# Substitutions in a minibinder against UPF0235 protein FJM51_12160

The surface this binder covers on UPF0235 protein FJM51_12160, from Paracoccaceae, consists mostly of loops, where several arginines surround a nonpolar patch of prolines and valine. The binder is a helical miniprotein of 63 residues. All structures and effects on binding described here are computed rather than measured.

Target sequence: MARQPPAPTAPRPWKEVPGGVELAVRLTPRGGRAAIDGLAEAGGQPVLRVRVSAPPVEGAANAALIACLSDLLGLPRSAITLLAGERARVKRLRLLAPGIAERLEAIAAGL

Starting binder sequence: SYSIDEIEYKLEKYDPEKAEKYKGYFERLFYLEDNGIYNKEFKRLKKLLKKALKKAKERKANQ

This is the structural model for those sequences.
């Protein structure tokens, strides 16, 4: 059976690093039930749009983001580190787990 | 200091009419922040909105 030609590689909001990925997110607080809303760009760079219900006070939205990613990807929260953007909507996180890029591709395919 | 989202959230609670009046300023700040632009306009608008929040808190406290 012939292999289908690969789809063109679209830019991803994550890049592989040793032990996992670095992921770019645009977080919307007070956005209703936690969910991934799709792929987008911020400043010309790909981001994963994520919403959480938490208000934007005292790190609650960031904690909700980490909890959302932990639950969705099957990671412990300790595997997820906020690297940049603590007080901005656009954030960069490190996710350390085997196979995480494949899990993220599956999520992106369902968007 | 406060994120733009926190300023907006609190201003909506203390003075929702002013939060609506300044909606365009919040949208502009989010655009600048999304693009990593922390220029004079960003600083001026954020300061203006923080002052509006302070005044809204003072007005509520005097009711």
């Amino acid at each position: 059976m012939a292999r289908q030609p690969p789809a063109p590689t679209a830019p991803r909001p994550w890049k592989e690093v040793p032990g996992g990925v670095e992921l770019a997110v645009r977080l919307t607080p007070r956005g209703g039930r936690a969910a991934i809303d799709g792929l987008a760009e911020a400043g010309g760079q790909p981001v994963l749009r994520v919403r959480v219900s938490a208000p934007p006070v005292e790190g609650a939205a960031n904690a909700a983001l980490i909890a959302c990613l932990s639950d969705l990807l099957g990671l412990p929260r300790s595997a997820i580190t906020l690297l940049a953007g603590e007080r901005a909507r656009v954030k960069r996180l490190r996710l350390l787990a085997p196979g995480i890029a494949e899990r993220l591709e599956a999520i992106a395919a369902g968007l | 200091s406060y994120s733009i989202d926190e300023i907006e959230y609190k201003l909506e609670k203390y003075d929702p009419e002013k939060a609506e009046k300044y909606k365009g300023y919040f949208e502009r700040l989010f655009y600048l922040e999304d693009n990593g632009i922390y220029n004079k306009e960003f600083k001026r608008l954020k300061k203006l909105l923080k002052k509006a929040l302070k005044k809204a808190k003072e007005r509520k406290a005097n009711q």

In the starting model, the binder's first helix lies across the nonpolar patch. Its Y9 rests against target R30, P55, P56 and V57, and its E6 against P56 and V57. Binder D5 contacts target P29 and P56 and forms a salt bridge with R89, while binder E8 and E12 both pair with target R30. From the second helix, F30 and E33 meet target A88 and R89 between them, and D34 pairs with target R26. The binder's N-terminal S1 and S3 reach target R87.

## Step 1: K10R/F30H

This pair is expected to help, and the variant becomes the running best. On the first helix, K10 has no stable contact, whereas R10 grazes target V57. On the second, H30 lies against target R89 as F30 did, and elsewhere binder E8 loses its salt bridge to target R30. Histidine offers a smaller, more polar ring that may suit an arginine neighbour, but either substitution could account for the gain.

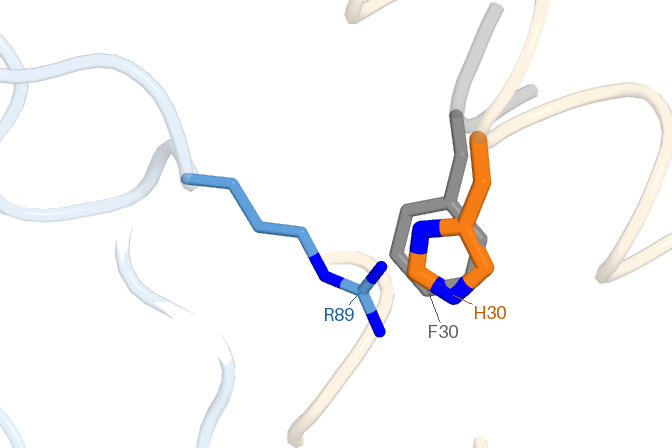
F30H beside target R89, with the old side chain in gray, the new one in orange and the target in blue. In every panel, a dashed line is a polar contact in that particular model; the text follows the consensus of the predictions, so the two can differ.

## Step 2: Y9E/H30D

These substitutions are expected to hurt badly. The variant cannot be placed on the target with confidence, so only the former contacts offer clues. Y9 spans four target residues and H30 leans on target R89. Acids might seem suited to nearby arginines, but they probably cannot replace the broad packing surface of two rings.

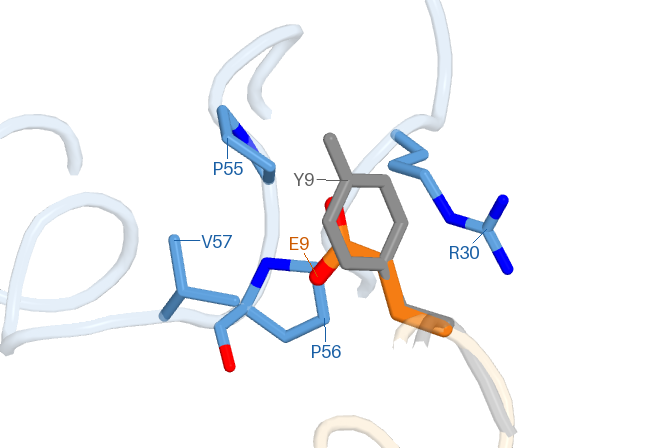
Y9E, overlaid on the earlier design's pose, with target R30, P55, P56 and V57.

## Step 3: R10Y/D34N

Relative to the running best, this change is expected to hurt. Y10 packs more fully against target V57 than R10 does, but binder E6 leaves P56 and V57 to pair with target R87, and binder E33 loses target A88. Neutral N34 still contacts target R26, including a backbone hydrogen bond, but gives up the salt bridge. The extra packing may be too little to repay these losses.

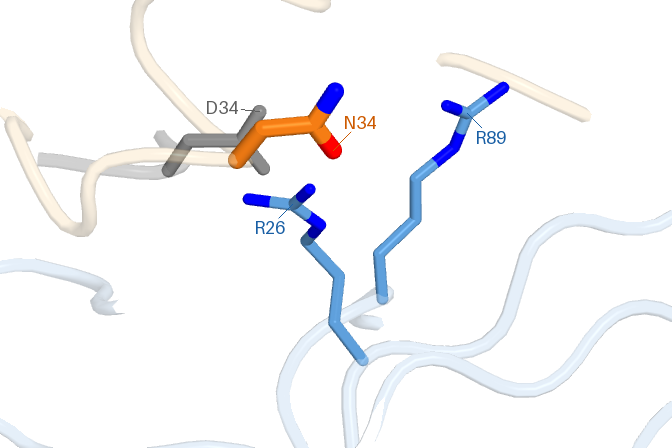
D34N with target R26 and R89.

## Step 4: E6Q/D34Y

Predicted binding suffers greatly here, and no reliable pose emerges. Both substitutions remove a negative charge facing an arginine-rich surface. Glutamine roughly preserves the shape of E6 against target P56 and V57, whereas tyrosine puts a bulky ring where D34 pairs with target R26 and shares a backbone hydrogen bond with G43. The latter looks more disruptive, though the effects are not separated.

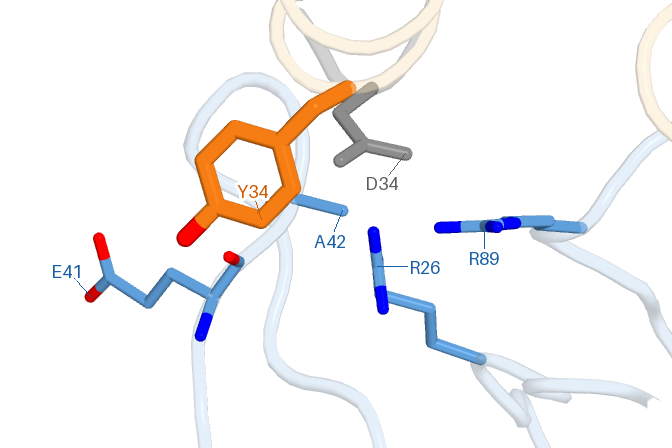
D34Y, superimposed on the earlier design's pose, near target R26, E41, A42 and R89.

## Step 5: Y9M/H30E

The combination is expected to hurt severely, and its position on the target is uncertain. Methionine is nonpolar but lacks the flat ring that Y9 spreads over the proline patch. Glutamate could in principle pair with target R89, yet it removes the ring that H30 sets against that residue.

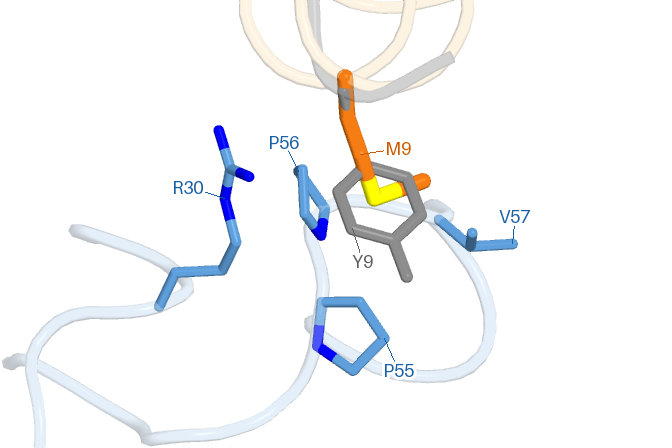
Y9M with target R30, P55, P56 and V57.

## Step 6: S1A/R10N

This step is expected to make little difference, so the running best stands. A1 retains the hydrogen bond to target R87, as is reasonable for a bond made through the backbone. N10 brushes target V57 much as R10 does, and binder E6 loses contact with target P56. Neither replaced side chain appears essential.

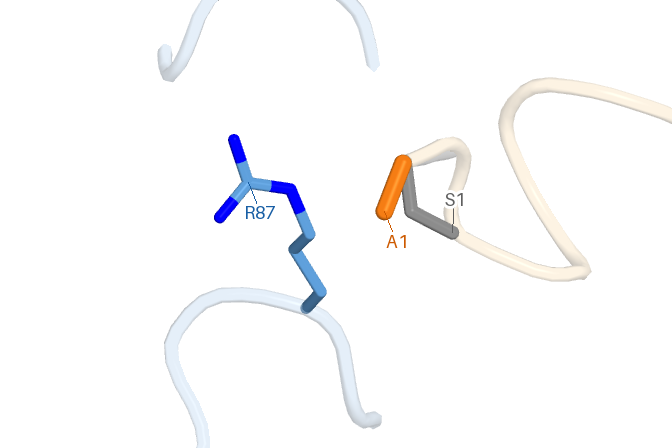
S1A next to target R87.

## Step 7: S1W/E6M/H30E

Together these three are expected to hurt a great deal. No dependable complex is modelled. Tryptophan adds bulk near target R87, methionine removes the charge of E6 beside the nonpolar patch, and glutamate again replaces the ring facing target R89. Sharing H30E with step 5 makes that substitution a suspect without isolating it.

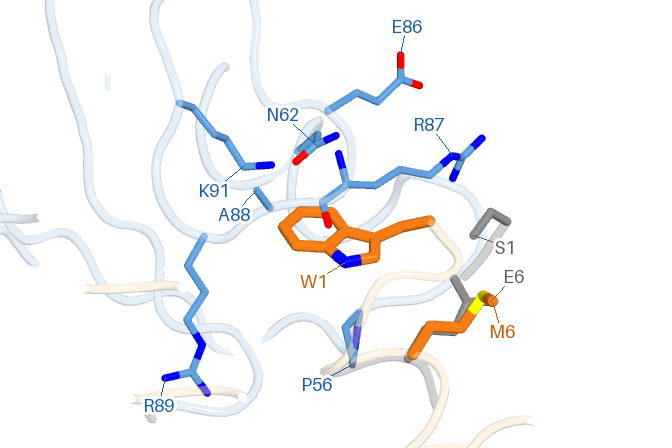
S1W and E6M, laid over the earlier design's pose, with target residues including P56, R87 and R89.

## Step 8: E6K/Y9F/H30Y

A large loss in predicted binding follows, with the pose left unresolved. Phenylalanine keeps the ring of Y9 on the proline patch but drops its hydroxyl, and tyrosine enlarges the ring beside target R89. Lysine reverses the charge of E6 and may be repelled by the target's arginines. Retaining two aromatic rings is evidently not enough in this combination.

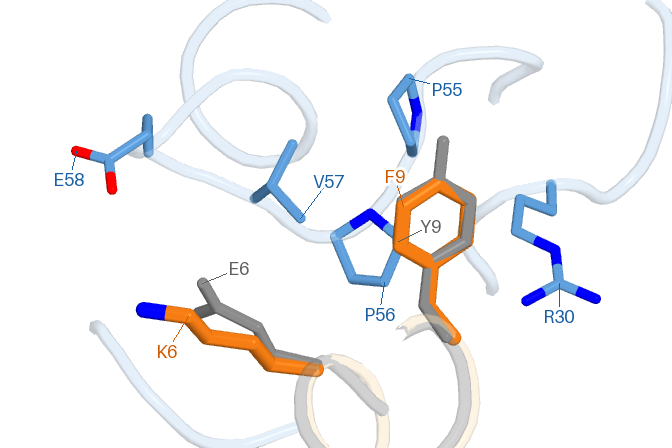
Y9F and E6K with target R30, P55, P56, V57 and E58.

## Step 9: D5E/E6F/R10P

This set, all in the first helix, is expected to hurt sharply and yields no trustworthy pose. D5E lengthens the acid paired with target R89, while E6F puts a large neutral ring beside target P56 and V57. Proline lacks the amide hydrogen used in helical bonding, so it could distort the helix even though R10 contributes little contact.

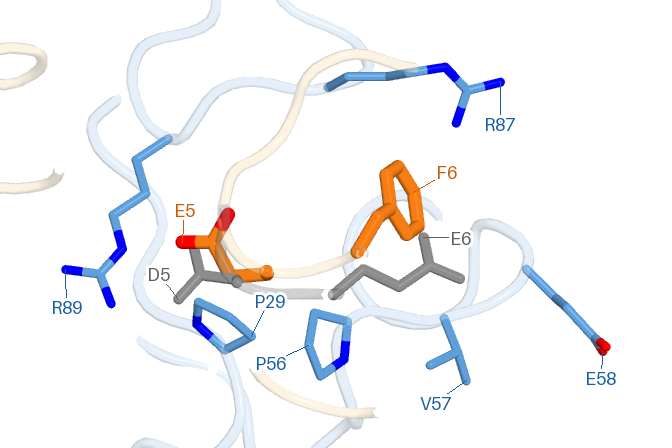
D5E and E6F, placed on the earlier design's pose, with target residues including P29, P56, V57 and R89.

## Step 10: E20K/Y31E/K50E

These substitutions are expected to help and join K10R/F30H in the running best. Binder positions 20 and 31 lie in the second helix and position 50 in the third, and none touches the target consistently before or after. The contacts do not explain the gain. Altered charge distribution or helix stability is a possibility.

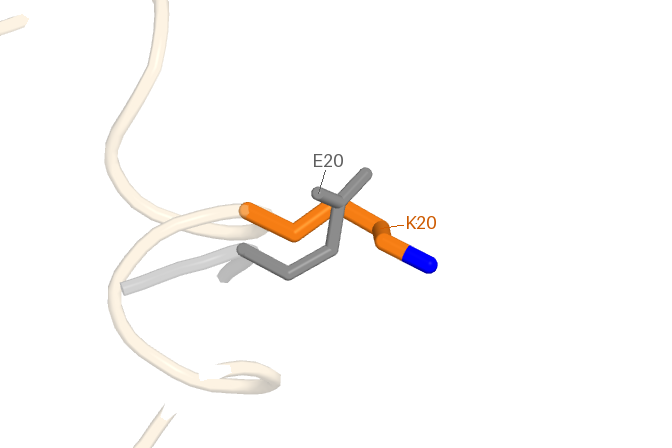
E20K, with no target residue near enough to be drawn.

## Step 11: E6R/E12Y/E33Y

Against the new running best, this variant is expected to hurt binding heavily, and it has no convincing placement. Three binder acids disappear at once: E6 beside target P56 and V57, E12 paired with target R30, and E33 against target A88. An arginine and two bulky tyrosines probably complement this positively charged site poorly.

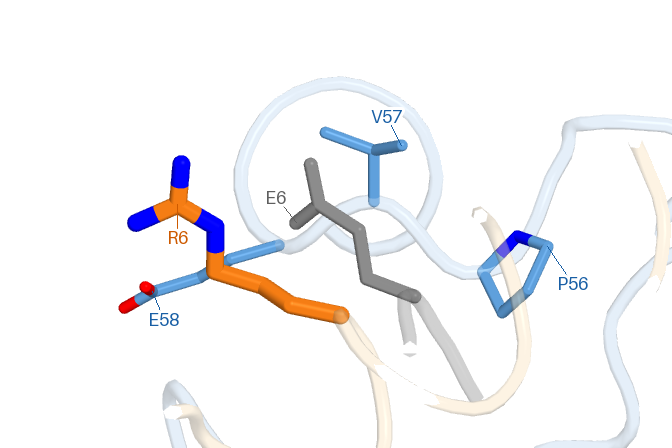
E6R with target P56, V57 and E58.

## Step 12: D5E/E12L/N35I

The trio is expected to hurt considerably. The longer E5 still touches target P56 and R89 but loses the salt bridge and the contact with P29. L12 cannot pair with target R30, while I35 rests on target G43 as N35 did. Binder D34 abandons target R26 and G43 to contact A42 and pair with R89. One new salt bridge thus replaces three, suggesting that the original arrangement of charges matters.

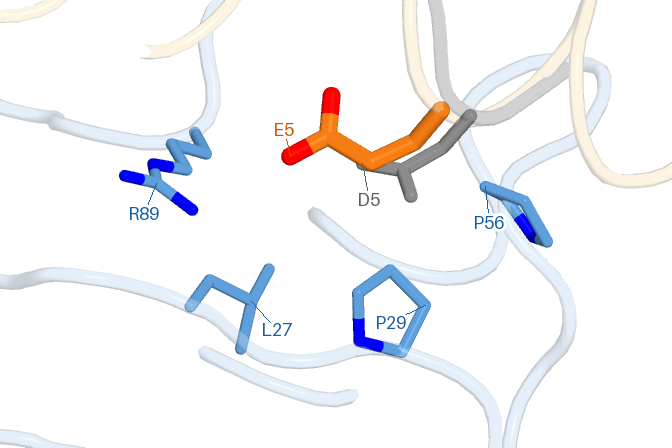
D5E among target L27, P29, P56 and R89.

## Step 13: S1K/E12W/E33D

Modelled binding falls steeply, and the variant settles into no reliable pose. Lysine brings a positive charge near target R87, tryptophan removes the acid paired with target R30, and aspartate shortens the side chain lying on target A88. Any of these could contribute.

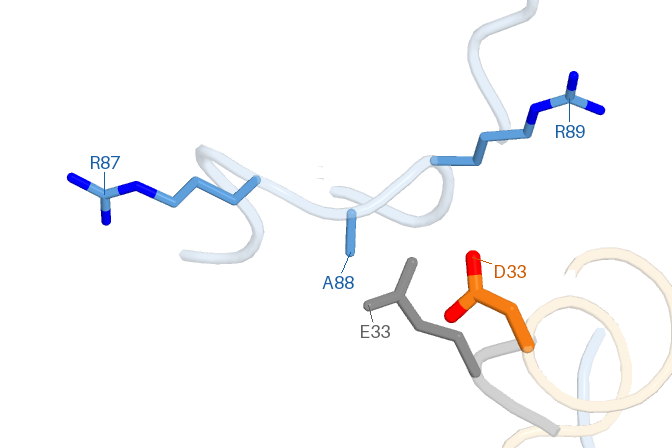
E33D with target R87, A88 and R89.

## Step 14: S3Y/R10V/H30E

These changes are expected to hurt greatly, leaving the complex poorly defined. Tyrosine may crowd target R87 where the small S3 fits, and valine favors a helix less than R10 does. Every variant with an acid at binder position 30 has now fared much worse despite the neighbouring target R89, although always alongside other substitutions.

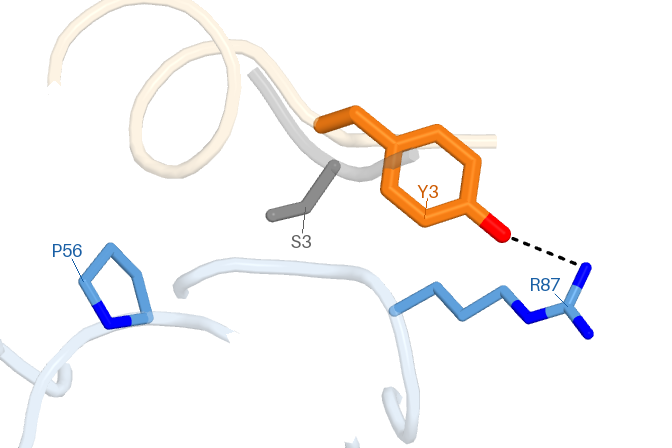
S3Y near target P56 and R87.

## Step 15: S3Q/D5W/H30A

This combination, too, is expected to hurt severely and gives no credible pose. Tryptophan replaces the compact D5, which fits against target P29 and P56 and pairs with R89. Alanine removes the ring beside that same arginine, and glutamine enlarges the residue at target R87. Losing two partners of R89 together is a plausible cause.

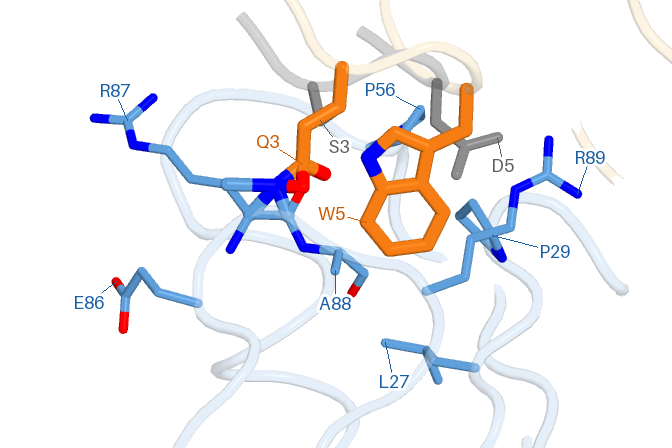
D5W and S3Q with target residues including P29, P56, R87 and R89.

## Step 16: R10A/E33D

Shortening these two side chains is expected to hurt by a wide margin. A10 loses the light contact with target V57, and D33 only skims target A88 and R89, where E33 packed against A88. Binder E6 also leaves target V57 to pair with R87. Since position 10 tolerates asparagine in step 6, the reduced reach of D33 may matter more, but this remains an inference.

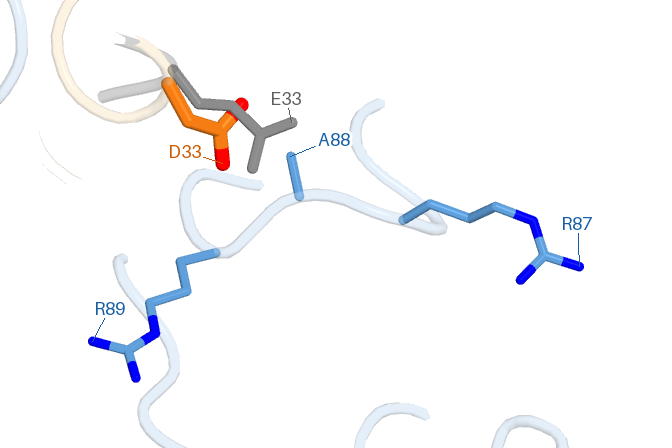
E33D alongside target R87, A88 and R89.

## What the target wants from a binder

The best design overall is that of step 10, carrying K10R/E20K/F30H/Y31E/K50E. It is predicted to bind better than the starting design, and its interface is modelled with confidence.

Final binder sequence: SYSIDEIEYRLEKYDPEKAKKYKGYFERLHELEDNGIYNKEFKRLKKLLEKALKKAKERKANQ

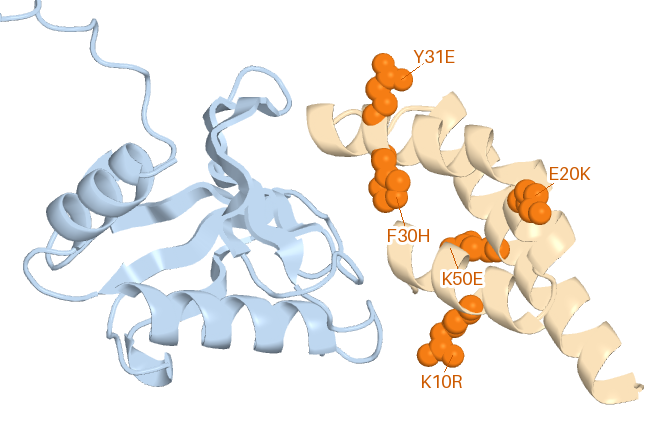
The whole final complex, with the target in pale blue, the binder in pale orange and side chains that differ from the start as orange spheres.

The predictions favor acids placed to meet individual arginines: binder D5 with target R89, E12 with R30, and D34 with R26. They also favor keeping binder Y9 and E6 over the target's P55 to V57 patch, histidine at binder position 30 against target R89, and the reach of glutamate at position 33 toward target A88. At the edges, the binder's small S1 and S3 meet target R87, with alanine tolerated at position 1, and its N35 rests on target G43.

Variants fare poorly in the predictions when they remove or resize the interface acids, replace the rings at positions 9 and 30 with nonaromatic side chains, or add bulk or positive charge near the target's arginines. Because the substitutions come in groups, these preferences are inferred from combinations. Overall, the predictions favor preserving the charge pairs and central packing while making conservative changes at the interface or varying positions outside it.